# A helical minibinder for an Acidimicrobiales acyl-CoA thioesterase

The target is an acyl-CoA thioesterase from Acidimicrobiales, a type of enzyme that hydrolyzes acyl-CoA to a free acid and coenzyme A. The binding site lies mostly near its N-terminus and consists of helical segments, adjoining loops and a short stretch of strand.

Target sequence: MGISEEAAALYANDPSAVTYGIELIAADTDGAQVRMEIQPGMCNGLGIVHGGMVFLLADSAMAFASNSGDMPAVATSAEIDWLAPARAGQTLVATATRRWGSKRSGLWDITIATRDETDDTTIAVFRGRTRQVPRT

Starting binder, 88 residues: SNIERARADLDQLEAILERLERNPQDLPPRVLARVIEKITDFNKHYRDGLAEARAAGDQAALAELDRLMRYRHYLRRRLSNIYRRKRQ

In silico complex, binder last:
Amino acid sequence: MGISEEAAALYANDPSAVTYGIELIAADTDGAQVRMEIQPGMCNGLGIVHGGMVFLLADSAMAFASNSGDMPAVATSAEIDWLAPARAGQTLVATATRRWGSKRSGLWDITIATRDETDDTTIAVFRGRTRQVPRT
Amino acid sequence: SNIERARADLDQLEAILERLERNPQDLPPRVLARVIEKITDFNKHYRDGLAEARAAGDQAALAELDRLMRYRHYLRRRLSNIYRRKRQ
């Protein structure tokens, strides 16, 4: 999987990628992959990454995938199941997959997992919906 | 330093953009991956440099980082123009 020109342009202009260290790995009309190292400031008082940071990474993956076509898209709804904790120093990878699309509507599944040399742990699963909007 | 690395990242990105501007029909995925790599490198070095400058109260470093972000915005506009021309 490569990186679409549209996703590259979006990434180049993405302040959240700078602020949170979100890295674009791959993006086309069928999916995307992004990566983020968990920083201490993303964690709750138990040393566990806030669920909202996991949600943000998943939403970012969906945005790059859904905006890889000729028409931009916006998120309209999402749901997440948080399945396991992750801690500062770990790297999260969010992988978006297009599940269905009709006209301007898109349905996306995103899996968020830790990435290490020997094992990956699924941290969360996310389902989101997008709608393409006219460029002007 | 992270500032020096961030500056180098943008210089390398500019070199890539100059080649794309000269050969706009040549757009392989490998070149796009290099663009993304330089943006990723800059974002990391900028973020780390900003944290260091703030912790140290280093106003000269903060001013240089601000100049580098303006340079990044300029390069982003050039990239957007390359994409616009390809669509025409």
């Amino acid at each position: 999987m490569g990186i679409s020109e549209e996703a590259a342009a979006l990434y180049a202009n993405d302040p959240s990628a700078v602020t949170y260290g979100i890295e674009l790995i791959a993006a086309d009309t069928d999916g995307a992959q992004v990566r983020m190292e968990i920083q201490p400031g993303m964690c709750n008082g138990l040393g566990i990454v806030h669920g909202g940071m996991v949600f943000l990474l998943a939403d970012s993956a969906m945005a790059f995938a859904s905006n890889s076509g000729d028409m931009p898209a916006v998120a309209t709804s999402a749901e997440i199941d948080w399945l396991a904790p992750a801690r500062a120093g770990q790297t999260l990878v969010a992988t978006a997959t297009r599940r269905w699309g009709s006209k301007r509507s898109g349905l996306w599944d995103i899996t968020i997992a830790t990435r290490d040399e020997t094992d990956d742990t699924t941290i969360a699963v996310f389902r989101g919906r997008t709608r393409q909007v006219p460029r002007t | 330093s992270n500032i020096e690395r961030a500056r180098a990242d943008l210089d390398q990105l500019e070199a890539i953009l100059e080649r794309l501007e000269r050969n706009p029909q040549d757009l392989p995925p490998r070149v796009l991956a290099r663009v993304i790599e330089k943006i990723t490198d800059f974002n990391k070095h900028y973020r780390d440099g900003l944290a260091e400058a703030r912790a140290a109260g280093d106003q000269a470093a903060l001013a240089e980082l601000d100049r580098l972000m303006r340079y990044r915005h300029y390069l982003r506009r050039r990239l957007s123009n390359i994409y616009r021309r390809k669509r025409q």

All structures and binding effects described here come from computation, and experiments would be needed to confirm them.

In the starting model, binder helix 2 runs from target Ile3 and Glu5, past Tyr11, to Val18 and Gly21. Binder helix 3 meets target Glu5, Glu6, Ala12 and Asn13. Each candidate is built on and compared with the reference, meaning the best design so far, which at first is the starting binder.

## The Val18 and Tyr11 patch and the charged edge

The candidate with L32F and N43S, both in helix 2, is set against the reference, and its predicted binding is far inferior. In the reference, binder Leu32 rests against target Glu5, and binder Asn43 against target Val18. The candidate cannot be placed reliably on the target, so its contacts are unknown. One substitution adds bulk and the other removes it, and their effects cannot be separated.

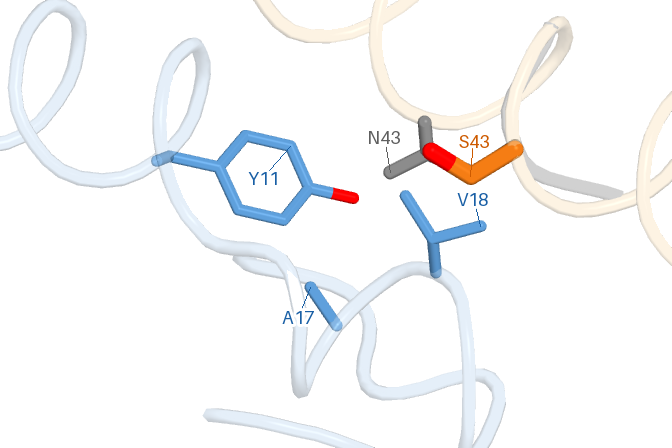
N43S with the candidate laid onto the reference's pose, showing the old side chain in gray, the new one in orange and target Tyr11, Ala17 and Val18 in blue. Only one of the repeated predictions is pictured each time, with dashes for its possible hydrogen bonds; the text counts only contacts that most of the models share.

With N43M alone, the modelled grip on the target is much looser than before. Methionine might seem a natural partner for the hydrophobic target Val18, but no dependable binding arrangement emerges. It is longer than asparagine and lacks the polar amide, and either difference could matter.

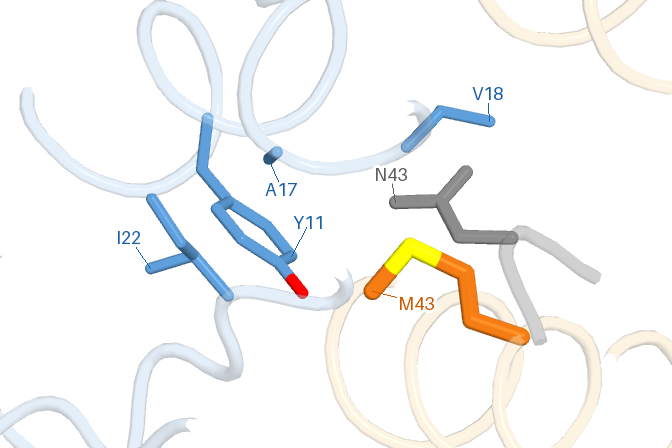
N43M beside target Tyr11, Ala17, Val18 and Ile22.

For R47M, one turn farther along helix 2, the computed verdict is strongly unfavorable. Binder Arg47 lies across target Val18, Thr19 and Gly21, where a helix gives way to a loop. Methionine keeps a flexible chain but gives up the charged guanidinium group, which may suit the backbone carbonyls typically exposed at a helix end. This candidate's position on the target is uncertain.

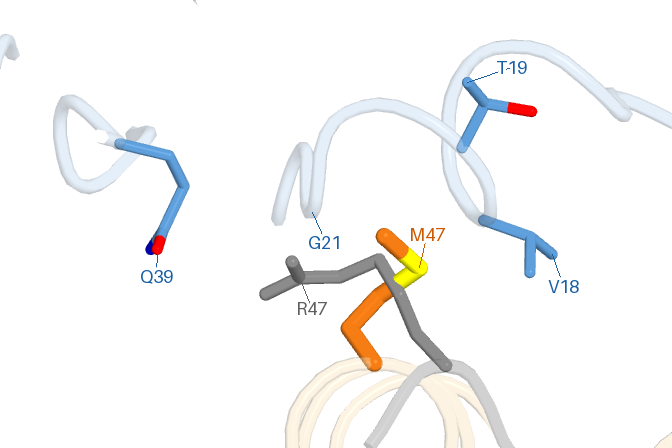
R47M near target Val18, Thr19, Gly21 and Gln39.

Relative to the reference, R87F at the end of helix 3 is predicted to make a poorer binder. Binder Arg87 has mixed surroundings, forming a salt bridge with target Glu6 while sitting near the like charge of target Arg135. Phenylalanine would remove both the attraction and the repulsion. The result suggests that an aromatic ring is a poor trade at this charged edge, though there is no trustworthy complex to inspect.

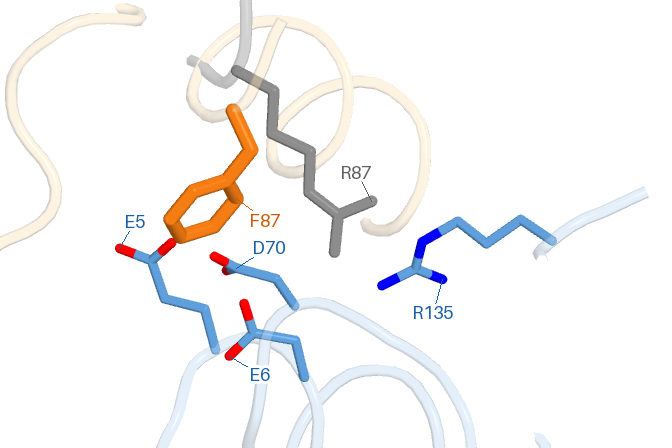
R87F with target Glu5, Glu6, Asp70 and Arg135.

When T40A, in the middle of helix 2, is compared with the reference, its computed binding is far weaker. Binder Thr40 hydrogen-bonds to target Tyr11 and leans on target Glu23. Alanine has no hydroxyl for that bond and less surface for packing, which plausibly explains why the model no longer settles on a placement.

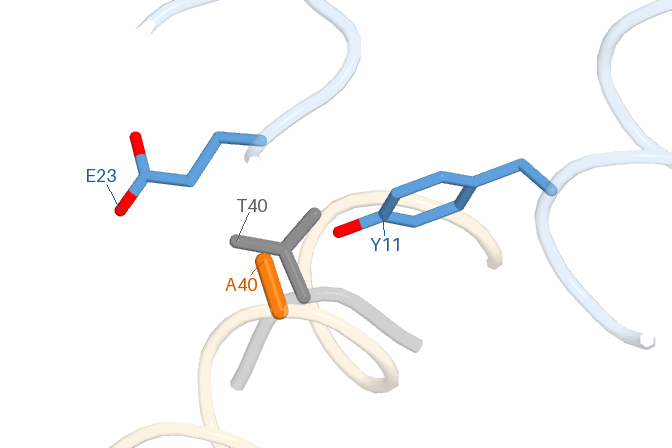
T40A alongside target Tyr11 and Glu23.

The R47L candidate is expected to hold the target much more loosely than the reference does. Leucine offers a shorter, branched hydrocarbon where binder Arg47 spans target Val18, Thr19 and Gly21, and its own contacts cannot be assigned. Together with the methionine result, this suggests that hydrophobic character alone does not replace arginine here.

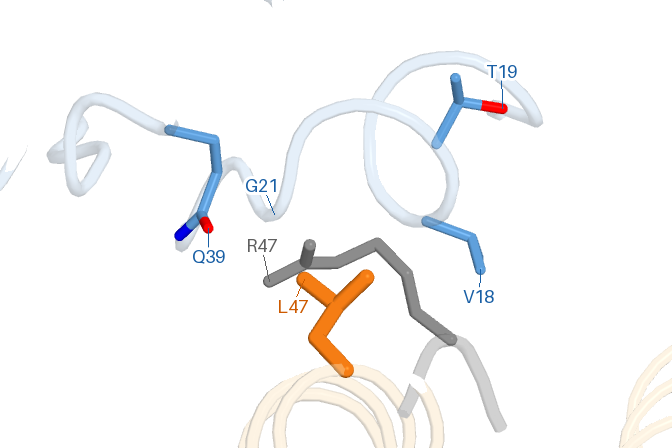
R47L facing target Val18, Thr19, Gly21 and Gln39.

For N43V, the predicted effect on binding is very unfavorable. The contact between binder Asn43 and target Val18 gives way to an ill-defined complex. Valine is close to asparagine in size, but it is nonpolar and branches next to the backbone. Since methionine also fares badly, the position may depend on the shape or polarity of the amide, although no hydrogen bond from it to the target is seen.

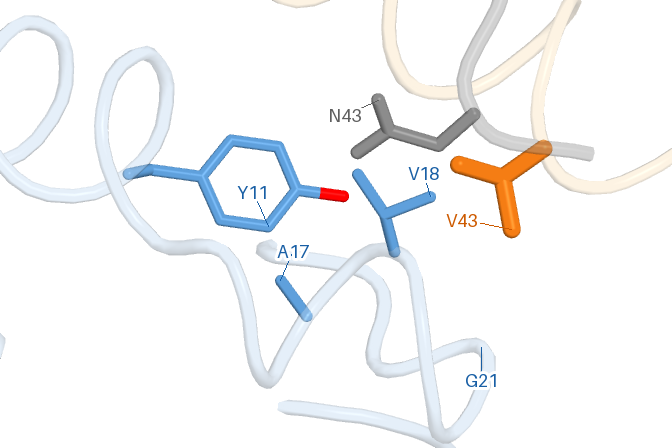
N43V among target Tyr11, Ala17, Val18 and Gly21.

Compared with the reference, R47Q gives a much poorer binder in the model. Glutamine can donate hydrogen bonds, but it is neutral and shorter than arginine, and it yields no credible fit against target Val18, Thr19 and Gly21. All three replacements at binder position 47 sacrifice both reach and positive charge, so either or both may be needed. The starting binder remains the reference.

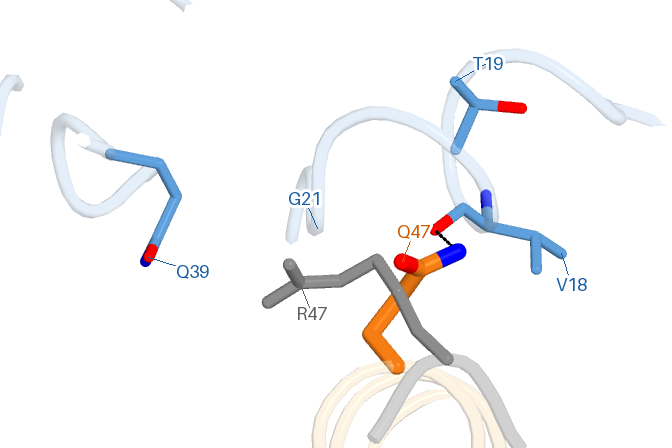
R47Q shown with target Val18, Thr19, Gly21 and Gln39.

## The target's N-terminal loop

P29Q, at the beginning of helix 2, is set against the reference, and its predicted binding is superior. Binder Pro29 has no consistent contact with the target, whereas Gln29 lies against target Gly2 and hydrogen-bonds to the backbone of target Ile3. Binder Leu32 also picks up a contact with that isoleucine. Loops often leave backbone groups free for an amide to pair with, which likely accounts for the gain. This candidate becomes the reference.

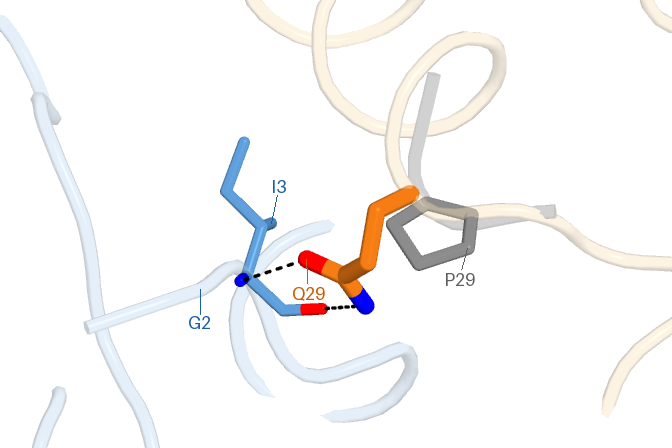
P29Q next to target Gly2 and Ile3.

With Q29W, the computed grip is far looser than before. Tryptophan replaces the amide that engages target Gly2 and Ile3 with a large, rigid ring system, and the binder's placement becomes unreliable. The loop seems to suit a slender polar side chain better than a bulky one. Gln29 stays.

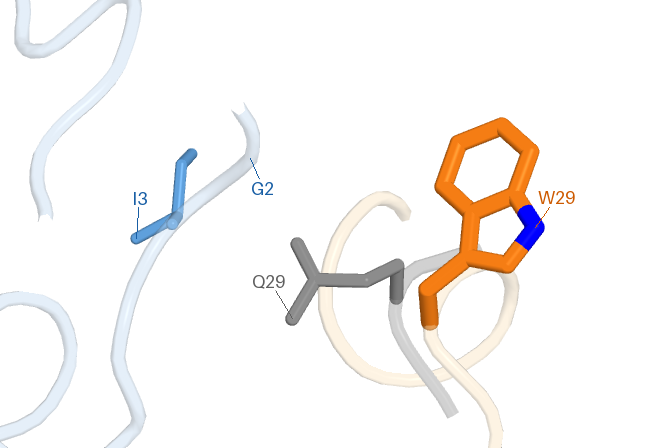
Q29W next to target Gly2 and Ile3.

## The target helix from Glu5 to Asn13

For R76V in helix 3, the modelled verdict is favorable. Binder Arg76 touches target Ala12 and Asn13, while Val76 touches only Ala12, and a contact between binder Ile36 and target Leu24 also drops away. The contacts therefore do not explain the improvement. One possibility is that a compact nonpolar group sits more easily against alanine's methyl than a long, charged chain that loses freedom on binding. Val76 joins Gln29 in the reference.

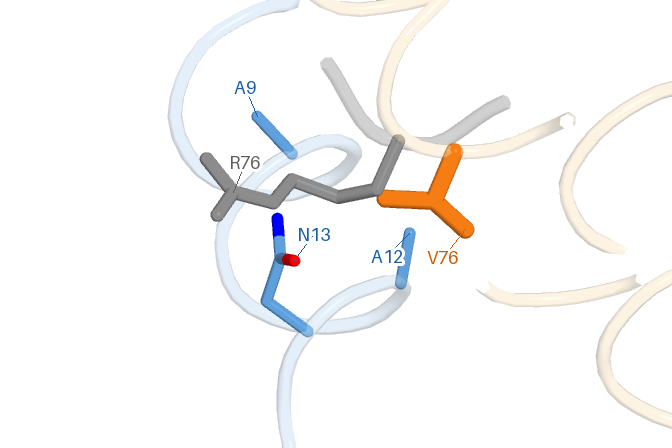
R76V opposite target Ala9, Ala12 and Asn13.

Relative to this reference, L32I in helix 2 is predicted to make a roughly equivalent binder. Binder Leu32 now has target Glu5 as its only steady partner, and Ile32 reaches both Glu5 and Ile3. The added contact brings no clear benefit, perhaps because the two isomers offer similar amounts of hydrophobic surface. Leu32 is retained.

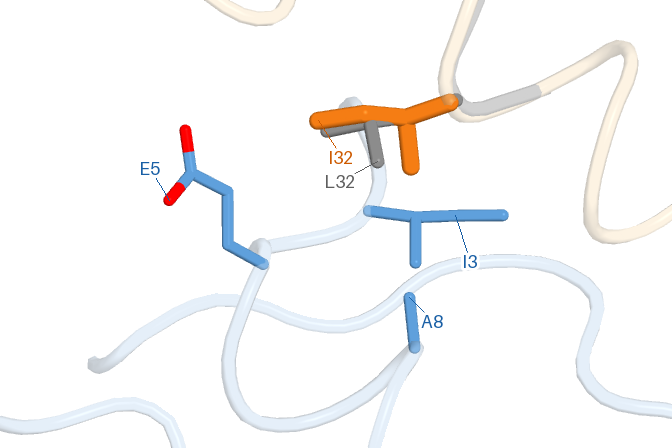
L32I with target Ile3, Glu5 and Ala8.

The candidate combining I39F in helix 2 and R72M in helix 3 shows far inferior computed binding to that of the reference. Binder Ile39 nestles against target Tyr11 and Ala12, and binder Arg72 hydrogen-bonds to the backbone of that same alanine. Phenylalanine may crowd the spot, and the methionine side chain cannot donate the bond. With two substitutions and no well-defined complex, neither can be singled out, and neither is kept.

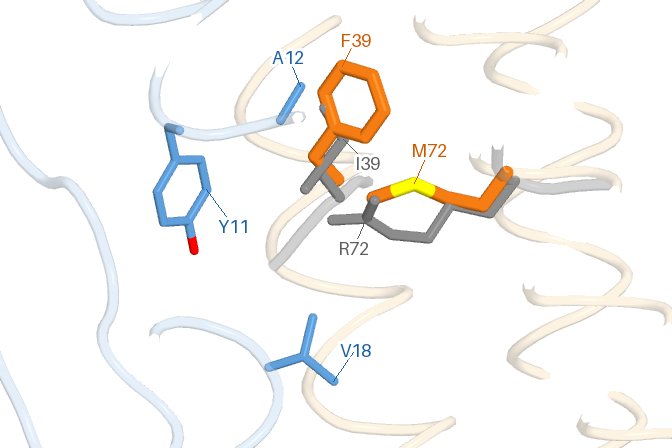
I39F and R72M around target Tyr11, Ala12 and Val18.

The V76L candidate's predicted hold on the target is looser than before. Binder Leu76 contacts target Ala12 just as valine does, but there are losses elsewhere. Binder Gln29 no longer packs against target Gly2, binder Lys86 loses its packing with target Glu5, and the salt bridge from binder Arg87 to target Glu6 disappears. The longer side chain may nudge the whole binder out of position. Val76 remains.

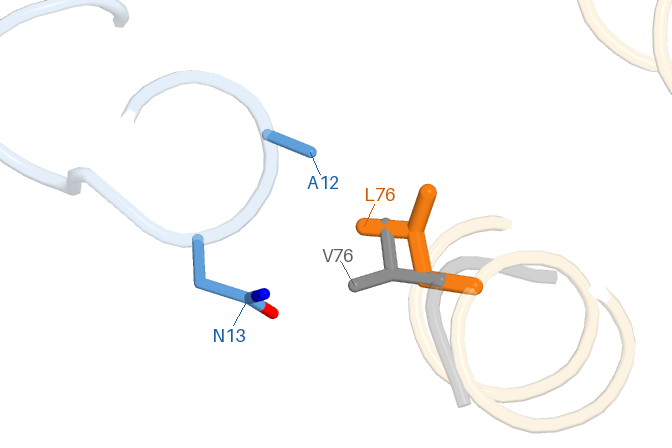
V76L beside target Ala12 and Asn13.

For L79F together with Y83I, both in helix 3, the computed verdict is strongly favorable. Binder Leu79 makes no lasting contact, whereas Phe79 covers target Ala8, Ala9 and Ala12. Binder Ile83 keeps the contact that tyrosine makes with target Glu5. Nearby, target Asn13 gains packing from binder Val76 and a hydrogen bond from binder Ser80. Clustered alanines form a shallow nonpolar surface well suited to a flat ring, but neither substitution is tested alone, so the credit belongs to the pair. Both enter the reference.

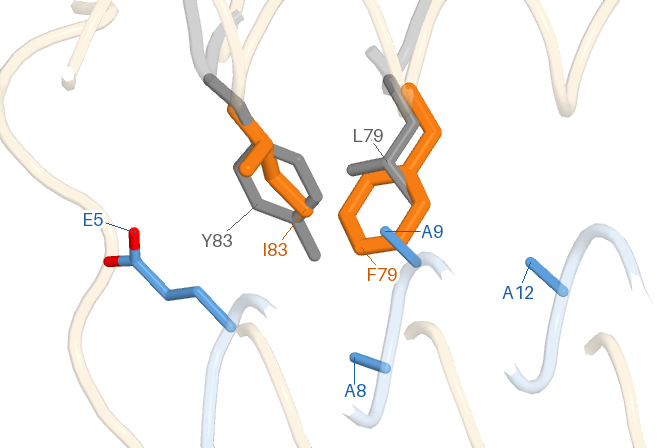
L79F and Y83I along target Glu5, Ala8, Ala9 and Ala12.

Against the updated reference, V76R, which restores the starting residue, is expected to make a poorer binder. Binder Val76 and Arg76 both touch target Ala12 and Asn13, and arginine even adds a hydrogen bond to Asn13. That bond may not repay the cost of ordering a long, charged side chain and stripping away some of its water. Valine's advantage over both arginine and leucine suggests a preference for compactness, and it is kept.

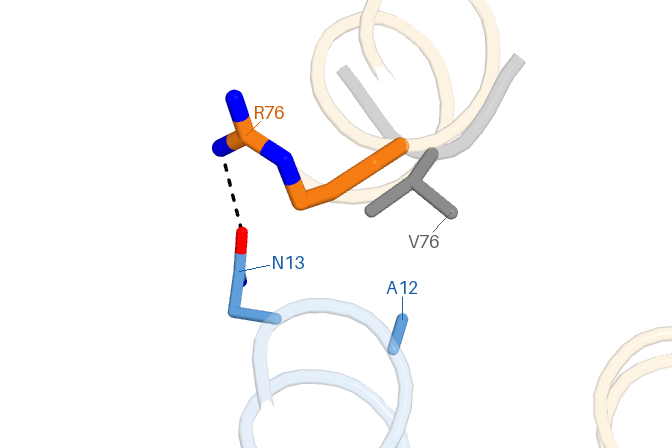
V76R beside target Ala12 and Asn13.

## The whole interface

The best design overall carries P29Q, R76V, L79F and Y83I. Its predicted binding is far better than that of the starting binder, and its interface is modelled with confidence.

Final binder: SNIERARADLDQLEAILERLERNPQDLPQRVLARVIEKITDFNKHYRDGLAEARAAGDQAALAELDRLMRYRHYLVRRFSNIIRRKRQ

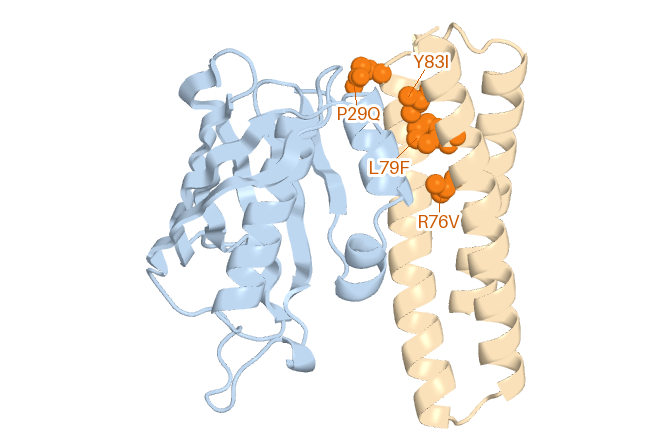
The final complex, with the target in pale blue, the binder in pale orange and the side chains that differ from the start as orange spheres.

On binder helix 2, the predictions favor keeping several polar residues: glutamine at 29 for the backbone of target Ile3, threonine at 40 for target Tyr11, and asparagine at 43 and arginine at 47 around target Val18. In the final model, Arg47 also hydrogen-bonds to that valine's backbone. Binder Ile36 and Ile39 supply hydrophobic packing around target Tyr11, and position 32 accepts either leucine or isoleucine.

On binder helix 3, they favor nonpolar side chains facing the target's alanine-rich helix, with a compact valine at 76 and phenylalanine at 79 paired with isoleucine at 83. Polar contacts border this patch, from binder Arg72 to the backbone of target Ala12, binder Ser80 to target Asn13, and binder Lys86 to target Glu5. Arginine is preferred to phenylalanine at 87, although its salt bridge is absent from the final model.

The predictions argue against tryptophan at 29, longer side chains at 76, the I39F and R72M combination, and shorter neutral replacements for Arg47. They also discourage swapping binder Thr40 or Asn43 for nonpolar residues, even though the target surface beside them looks hydrophobic.